User: The target is a nitroreductase family deazaflavin-dependent oxidoreductase from Actinocatenispora.

Target sequence: MLTDLAHGDLATAPYVFLTTHGRGEGRSQTVELWFAAYHDTVYLLSSSGDRPEWVRNIARDPDAELRIGRYTRSGKGRIIDDPDEANRARRLVACKYAPHAPSGWGSECLAVAVDLS

Starting minibinder: MKPKYAEVRYQVLRVGKSPYAALWVKKSPDPDDYSYTFRSVKLDSDEENAKEEAKEVARKYIRENNLEVVLREMSDQ

Here is the predicted structure of the unmutated complex.
């Protein structure tokens, strides 16, 4: 079903458009983010902890939508609690963008996952 | 002299407490062309001013390269 996300043109796209939901009707936010795909999961990082609104929104309401190119999928977001999974997320995103990111970026980031539906 | 087309995206990335402006420059109007030129610049600002400083880095790049652009803000990462 989603096993090809990590291996196609979608995996090499430079951004995902993540839509998260704030409190109250009409409070959705769409942001462009660096990402890495892993099976049916999209990993995201924040070097500013939970200060960005998209992180706070996911922590409050896990429902999220992702757009990569012309494909849109629903998912459930979560702050990654498991240390091994968090390190995998950091490595996958940092490796994907290593030619472009400042040296050392990613290793201390808050890791977020969106599990695609 | 004609300005060159580009999409310029900017965001703040942090390594520890050190903020950087990260710029992505796409010169192709083809939506299926994902080729980007990338640039990062270390910032001097504190957290509250880093995003505005990153935007100014992007504006300076645009001026220095005579670009006619779509300028887009990305979320901090």
């Amino acid at each position: 079903m989603l096993t090809d996300l990590a291996h196609g043109d979608l995996a090499t796209a430079p951004y995902v458009f993540l839509t998260t939901h704030g409190r109250g009707e009409g409070r959705s936010q769409t942001v462009e983010l660096w990402f890495a795909a892993y099976h049916d999961t999209v990993y995201l990082l924040s070097s500013s902890g939970d200060r960005p609104e998209w992180v706070r929104n996911i922590a409050r309401d896990p429902d999220a939508e992702l757009r990569i190119g012309r494909y849109t999928r629903s998912g459930k977001g979560r702050i990654i609690d498991d240390p091994d999974e968090a390190n995998r997320a950091r490595r996958l995103v940092a490796c994907k963008y290593a030619p472009h990111a400042p040296s050392g970026w990613g290793s201390e980031c808050l890791a977020v996952a969106v599990d695609l539906s | 002299m004609k300005p060159k087309y580009a999409e310029v995206r900017y965001q703040v990335l942090r390594v520890g407490k050190s903020p950087y402006a990260a710029l992505w420059v796409k010169k192709s109007p083809d939506p299926d062309d994902y080729s980007y030129t990338f640039r990062s610049v270390k910032l001097d600002s504190d957290e509250e001013n880093a995003k505005e400083e990153a935007k100014e880095v992007a504006r300076k790049y645009i001026r220095e390269n005579n670009l006619e652009v779509v300028l887009r803000e990305m979320s901090d990462q």

All structures and effects here are computed predictions, judged at the binding interface rather than measured. What does R14K+M74E do to the binder?

Advisor: The modelled interaction gets weaker, and the variant cannot be placed reliably. Binder Arg14 hydrogen-bonded to target Ser47 and Ser48, while Met74 lay against target Glu32 and Leu33. A glutamate beside Glu32 may be repelled, though the two substitutions are not separated.

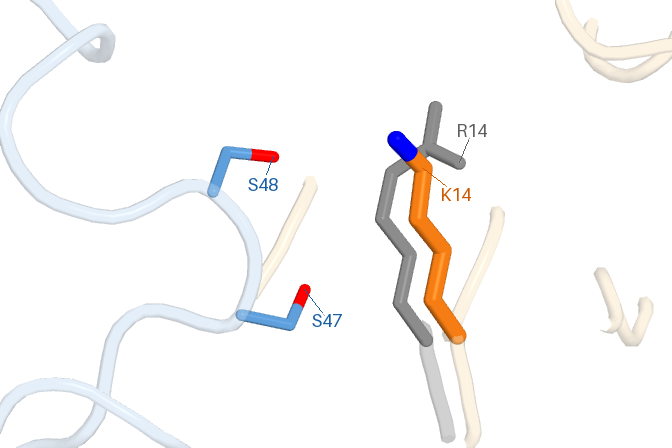
R14K near target Ser47 and Ser48, with the old side chain gray, the new one orange and target residues blue. Dashes in these pictures mark polar contacts in a single prediction; only those that persist from model to model count as bonds in the text.

User: What about E73D+Q77E?

Advisor: It is far inferior by the score, with no dependable pose. Binder Glu73 only grazed the target, but Gln77 hydrogen-bonded to the backbone of target Trp34, Leu45, Ser47 and Trp105. Glutamate lacks the amide's hydrogen-bond donor and adds charge, which plausibly spoils that network.

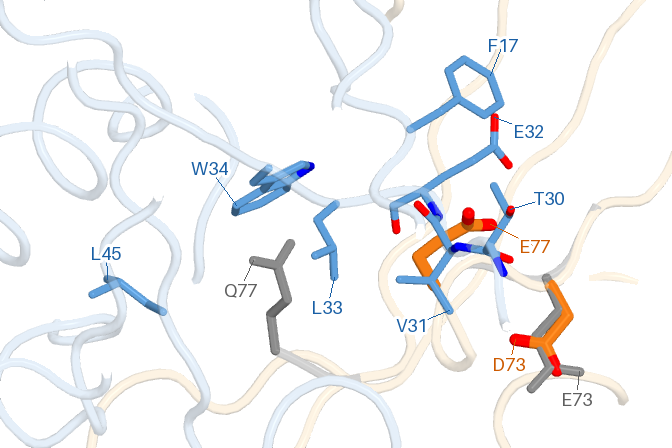
E73D+Q77E laid onto the earlier pose, near target Glu32, Leu33, Trp34 and Leu45.

User: And Y34T+M74L?

Advisor: The score is essentially unchanged, so the starting design remains the parent sequence. Binder Thr34 keeps the tyrosine's contact with target Pro14 but loses Ala13, and Leu74 only brushes target Glu32. Neither original side chain seems essential.

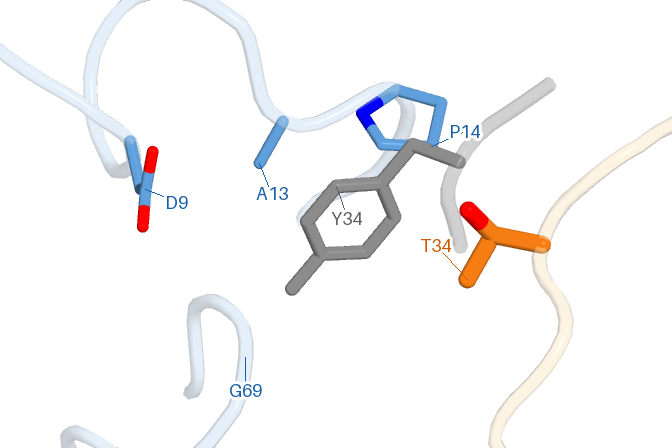
Y34T beside target Ala13 and Pro14.

User: How does F38L+Q77R fare?

Advisor: The predicted interaction weakens, leaving the pose uncertain. Binder Phe38 rested against target Trp34 and His100, and leucine offers less surface. Arginine may also be too long for the site Gln77 occupied.

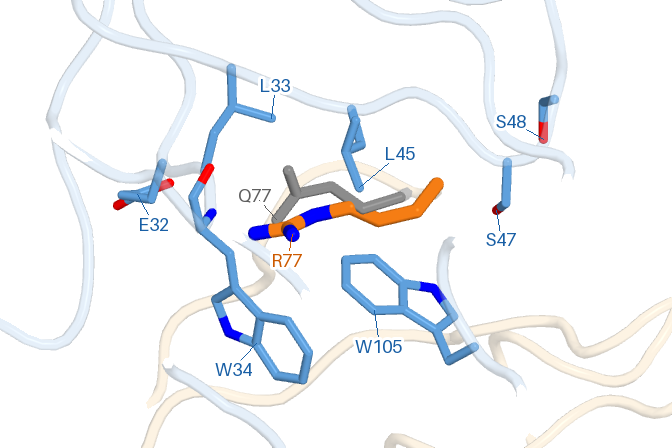
Q77R among target Leu33, Trp34, Leu45 and Ser47.

User: What happens with W24Q+M74L?

Advisor: The modelled interaction gets much stronger, and this becomes the parent sequence. Binder Trp24 lay against target Pro14, Trp34 and Tyr97; Gln24 instead hydrogen-bonds to target Tyr15. Leu74 again makes little contact, while binder Arg72 gains a salt bridge to target Glu32 and Asp76 a backbone hydrogen bond to target Trp54. Since M74L also appeared in a neutral step, Gln24 is the likelier contributor, though it is not isolated.

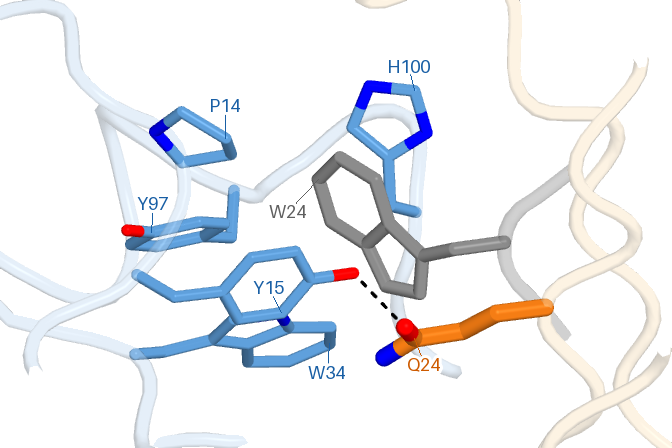
W24Q near target Pro14, Tyr15, Trp34 and Tyr97.

User: What does F38L+Q77L do to that parent?

Advisor: By the score, it is far inferior. Binder Leu38 still meets target His100, but Leu77 cannot make glutamine's side-chain hydrogen bonds to the backbone of target Trp34 and Leu45. The new Arg72 and Asp76 contacts also vanish. This suggests that nonpolar contact cannot replace the amide at 77.

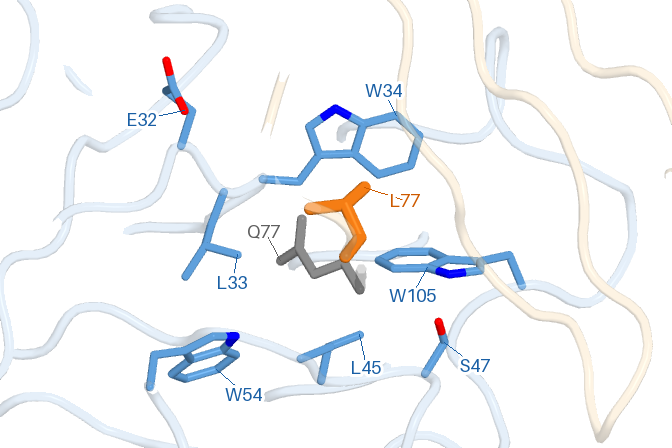
Q77L among target Leu33, Trp34, Leu45 and Ser47.

User: And L13V+D76A?

Advisor: The modelled interaction is much weaker, and no trustworthy pose emerges. Binder Leu13 nestled among target Trp34, Pro102 and Trp105, which the shorter valine may struggle to reach. Asp76 bonded to target Trp54 through its backbone, so any harm from alanine would probably be indirect.

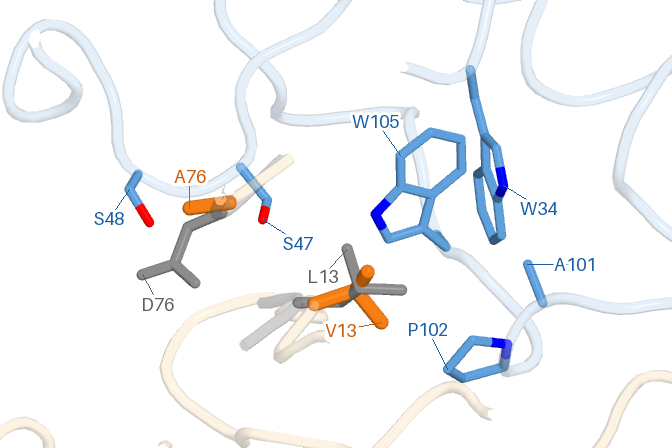
L13V+D76A with target Trp34, Pro102 and Trp105.

User: How about Y36L+E47F?

Advisor: This pair is inferior by the score. Binder Leu36 only skims target Tyr15, where tyrosine sat firmly. Phe47 touches target Ser48 and Arg51 but gives up glutamate's salt bridge to Arg51. Either loss could matter, as could the disappearance of the Arg72 and Asp76 contacts.

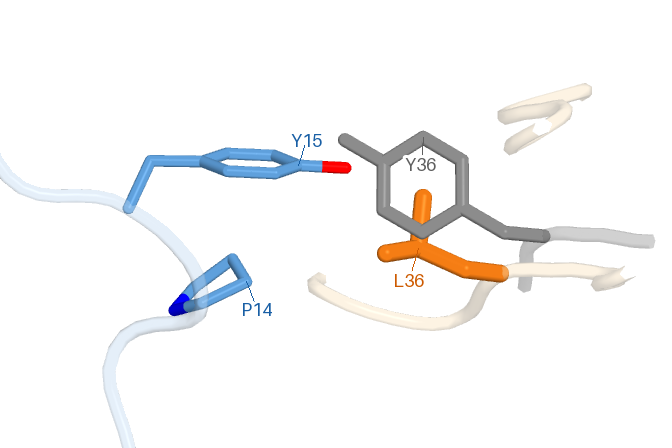
Y36L beside target Pro14 and Tyr15.

User: What comes of R9G+F38Q?

Advisor: A much weaker predicted interaction. Binder Arg9 formed a salt bridge with target Glu32 and a hydrogen bond with Tyr15; glycine makes no lasting contact and may loosen the strand. Gln38 still reaches target His100 and adds Trp34, so losing arginine seems the likelier cause.

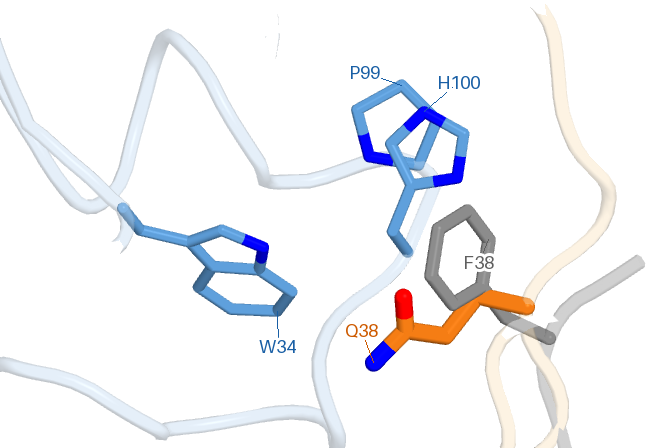
F38Q near target Trp34 and His100.

User: What about A22N+F38Y?

Advisor: The modelled interaction gets stronger, and both substitutions join the parent sequence. Binder Tyr38 keeps target His100, adds Trp34 and hydrogen-bonds to Tyr15. Asn22 lightly touches target Trp34, His100 and Pro102, where alanine had no stable contact. Together they may fill this area better.

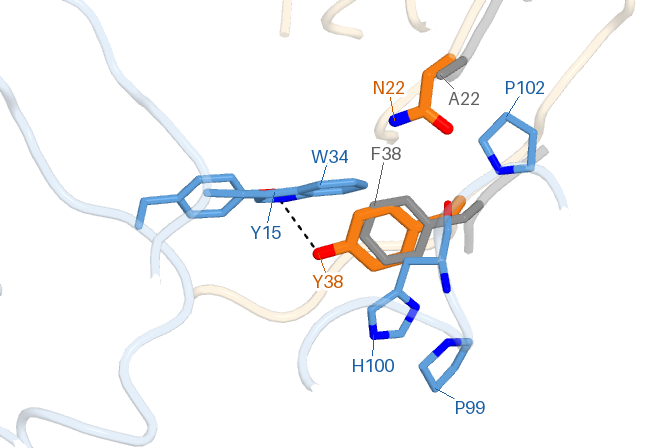
A22N+F38Y near target Tyr15, Trp34, His100 and Pro102.

User: And R14A alone?

Advisor: The score holds about level, and the parent stays. Binder Ala14 keeps the backbone hydrogen bond to target Ser47. It loses the bond to Ser48 but removes a positive charge near target Arg51, and these effects may cancel. The side chain's dispensability here also points toward Glu74 as the trouble in the first step.

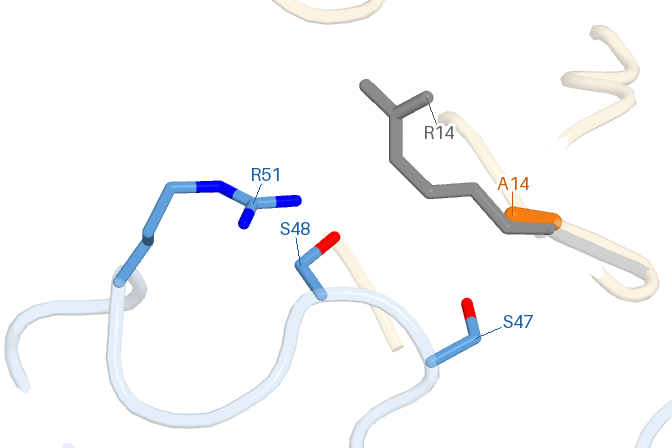
R14A near target Ser47, Ser48 and Arg51.

User: What does Q24S+Y38R do?

Advisor: It weakens the modelled interaction. Both binder positions lose their hydrogen bonds to target Tyr15, serine probably being too short. Arg38 bonds to the backbone of target Pro99 and contacts His100 and Ala101, but leaves Trp34, apparently a poor exchange.

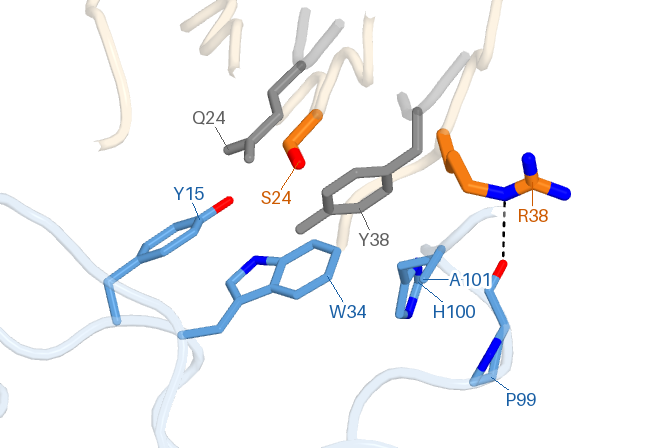
Q24S+Y38R near target Tyr15, Trp34, Pro99 and His100.

User: How does S40N fare?

Advisor: It is superior by the score and is carried into the parent sequence. Binder Ser40 touched only target Pro102. The longer asparagine also reaches Ala101 and hydrogen-bonds to the backbone of His100, likely securing this target loop. Binder Asn22 also settles against target Trp34.

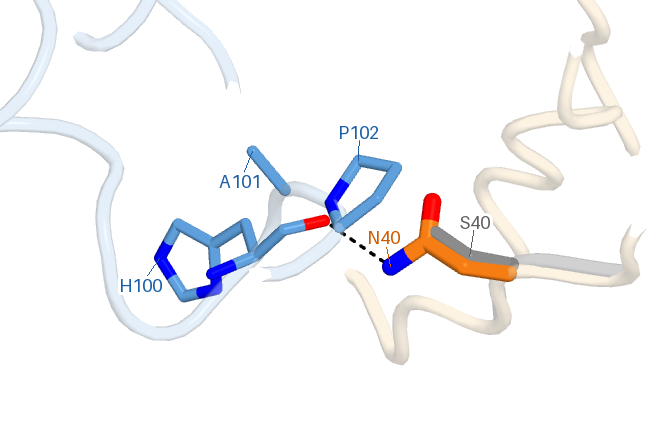
S40N beside target His100, Ala101 and Pro102.

User: And V12L+Y38F?

Advisor: The predicted interaction is about as strong as before, so the parent is kept. Binder position 12 only grazes target Ser47 either way. Phe38 loses the hydrogen bond to target Tyr15 yet retains Trp34 and His100, suggesting that the ring matters more than the hydroxyl.

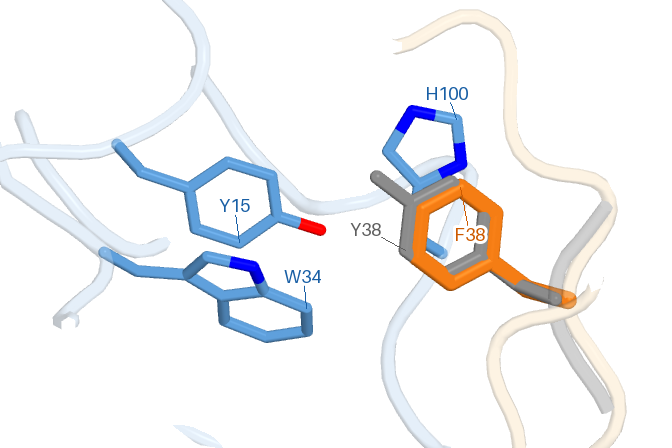
Y38F among target Tyr15, Trp34 and His100.

User: What happens with Y20K+S75R?

Advisor: The modelled interaction gets much weaker. Binder Lys20 still contacts target Pro102, and Arg75 still contacts target Val31. Elsewhere, binder Arg9 loses its hydrogen bond to target Tyr15, and the hold on Ala101 and Pro102 thins. These modest changes do not clearly explain so large a drop.

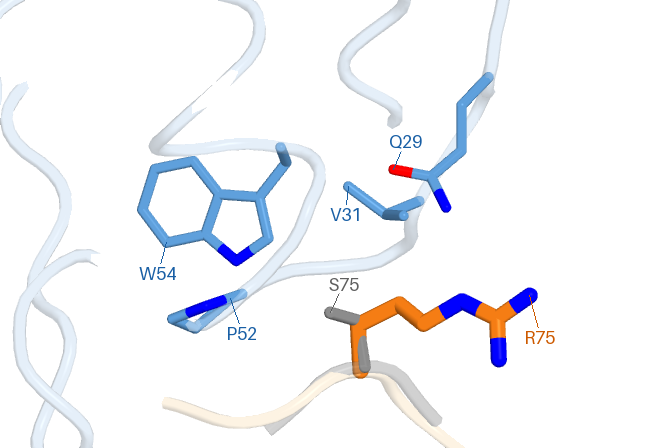
S75R near target Val31, Pro52 and Trp54.

User: What about R9F+Q24Y?

Advisor: It comes out far inferior by the score. Binder Phe9 cannot form the salt bridge to target Glu32, and both positions lose their hydrogen bonds to target Tyr15, although Tyr24 still leans against it. This patch seems to favor polar partners over added rings.

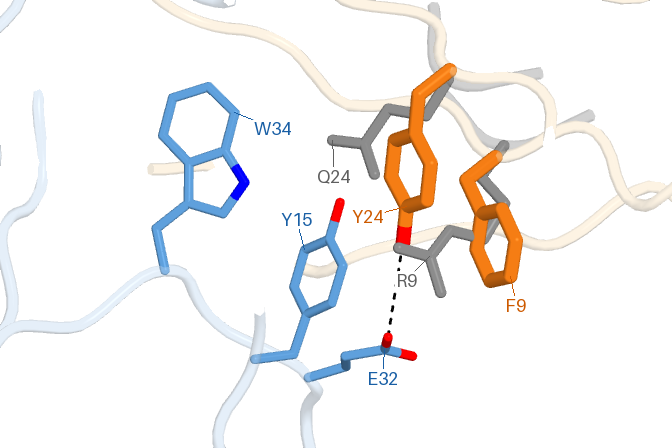
R9F+Q24Y near target Tyr15, Glu32 and Trp34.

User: And N40T+L74I?

Advisor: The predicted interaction is weaker. Binder Thr40, like serine before it, reaches only target Pro102, losing Ala101 and the bond to His100. Ile74 drops a marginal contact with target Glu32, and binder Asp76 loses its bond to target Trp54. Losing the amide at 40 plausibly contributes.

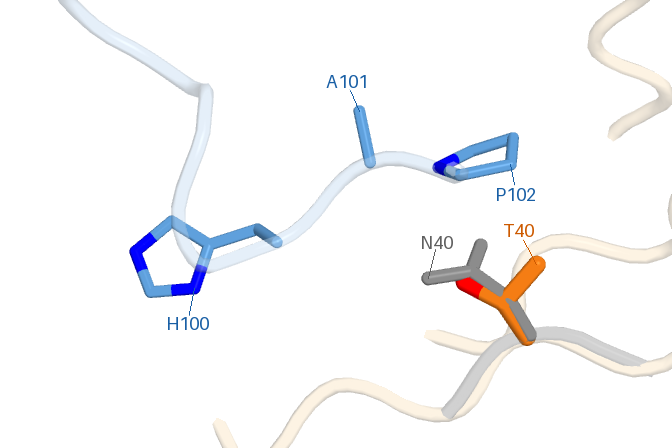
N40T beside target His100, Ala101 and Pro102.

User: Which design is best overall, and what does this target want?

Advisor: The best carries A22N+W24Q+F38Y+S40N+M74L. It is far superior to the start by the score, with a confidently predicted interface.

Final sequence: MKPKYAEVRYQVLRVGKSPYANLQVKKSPDPDDYSYTYRNVKLDSDEENAKEEAKEVARKYIRENNLEVVLRELSDQ

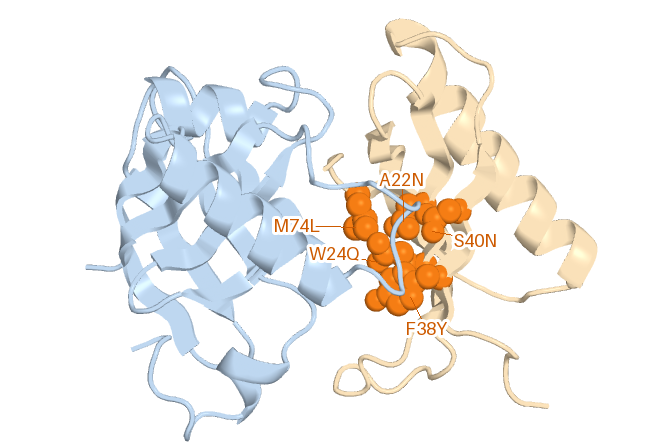
The final complex, with the target pale blue, the binder pale orange and side chains that differ from the start as orange spheres.

The predictions favor well-placed amides on the binder: Gln77 for the backbone of target Trp34 and Leu45, Asn40 for the backbone of His100, and Gln24 for Tyr15. They favor opposite charges, with binder Arg9 and Arg72 facing target Glu32 and binder Glu47 facing target Arg51. Nonpolar contact comes from binder Leu13 among target Trp34, Pro102 and Trp105, and from rings at binder positions 36 and 38, with Asn22 nearby. Binder positions 12, 14 and 34 look more tolerant.

They disfavor replacing Gln77, Arg9 or Asn40, shortening Leu13, putting a large ring at 24, or placing an acid at 74 beside target Glu32. Most of these preferences are inferred from paired substitutions; among the gains, only that of Asn40 is isolated.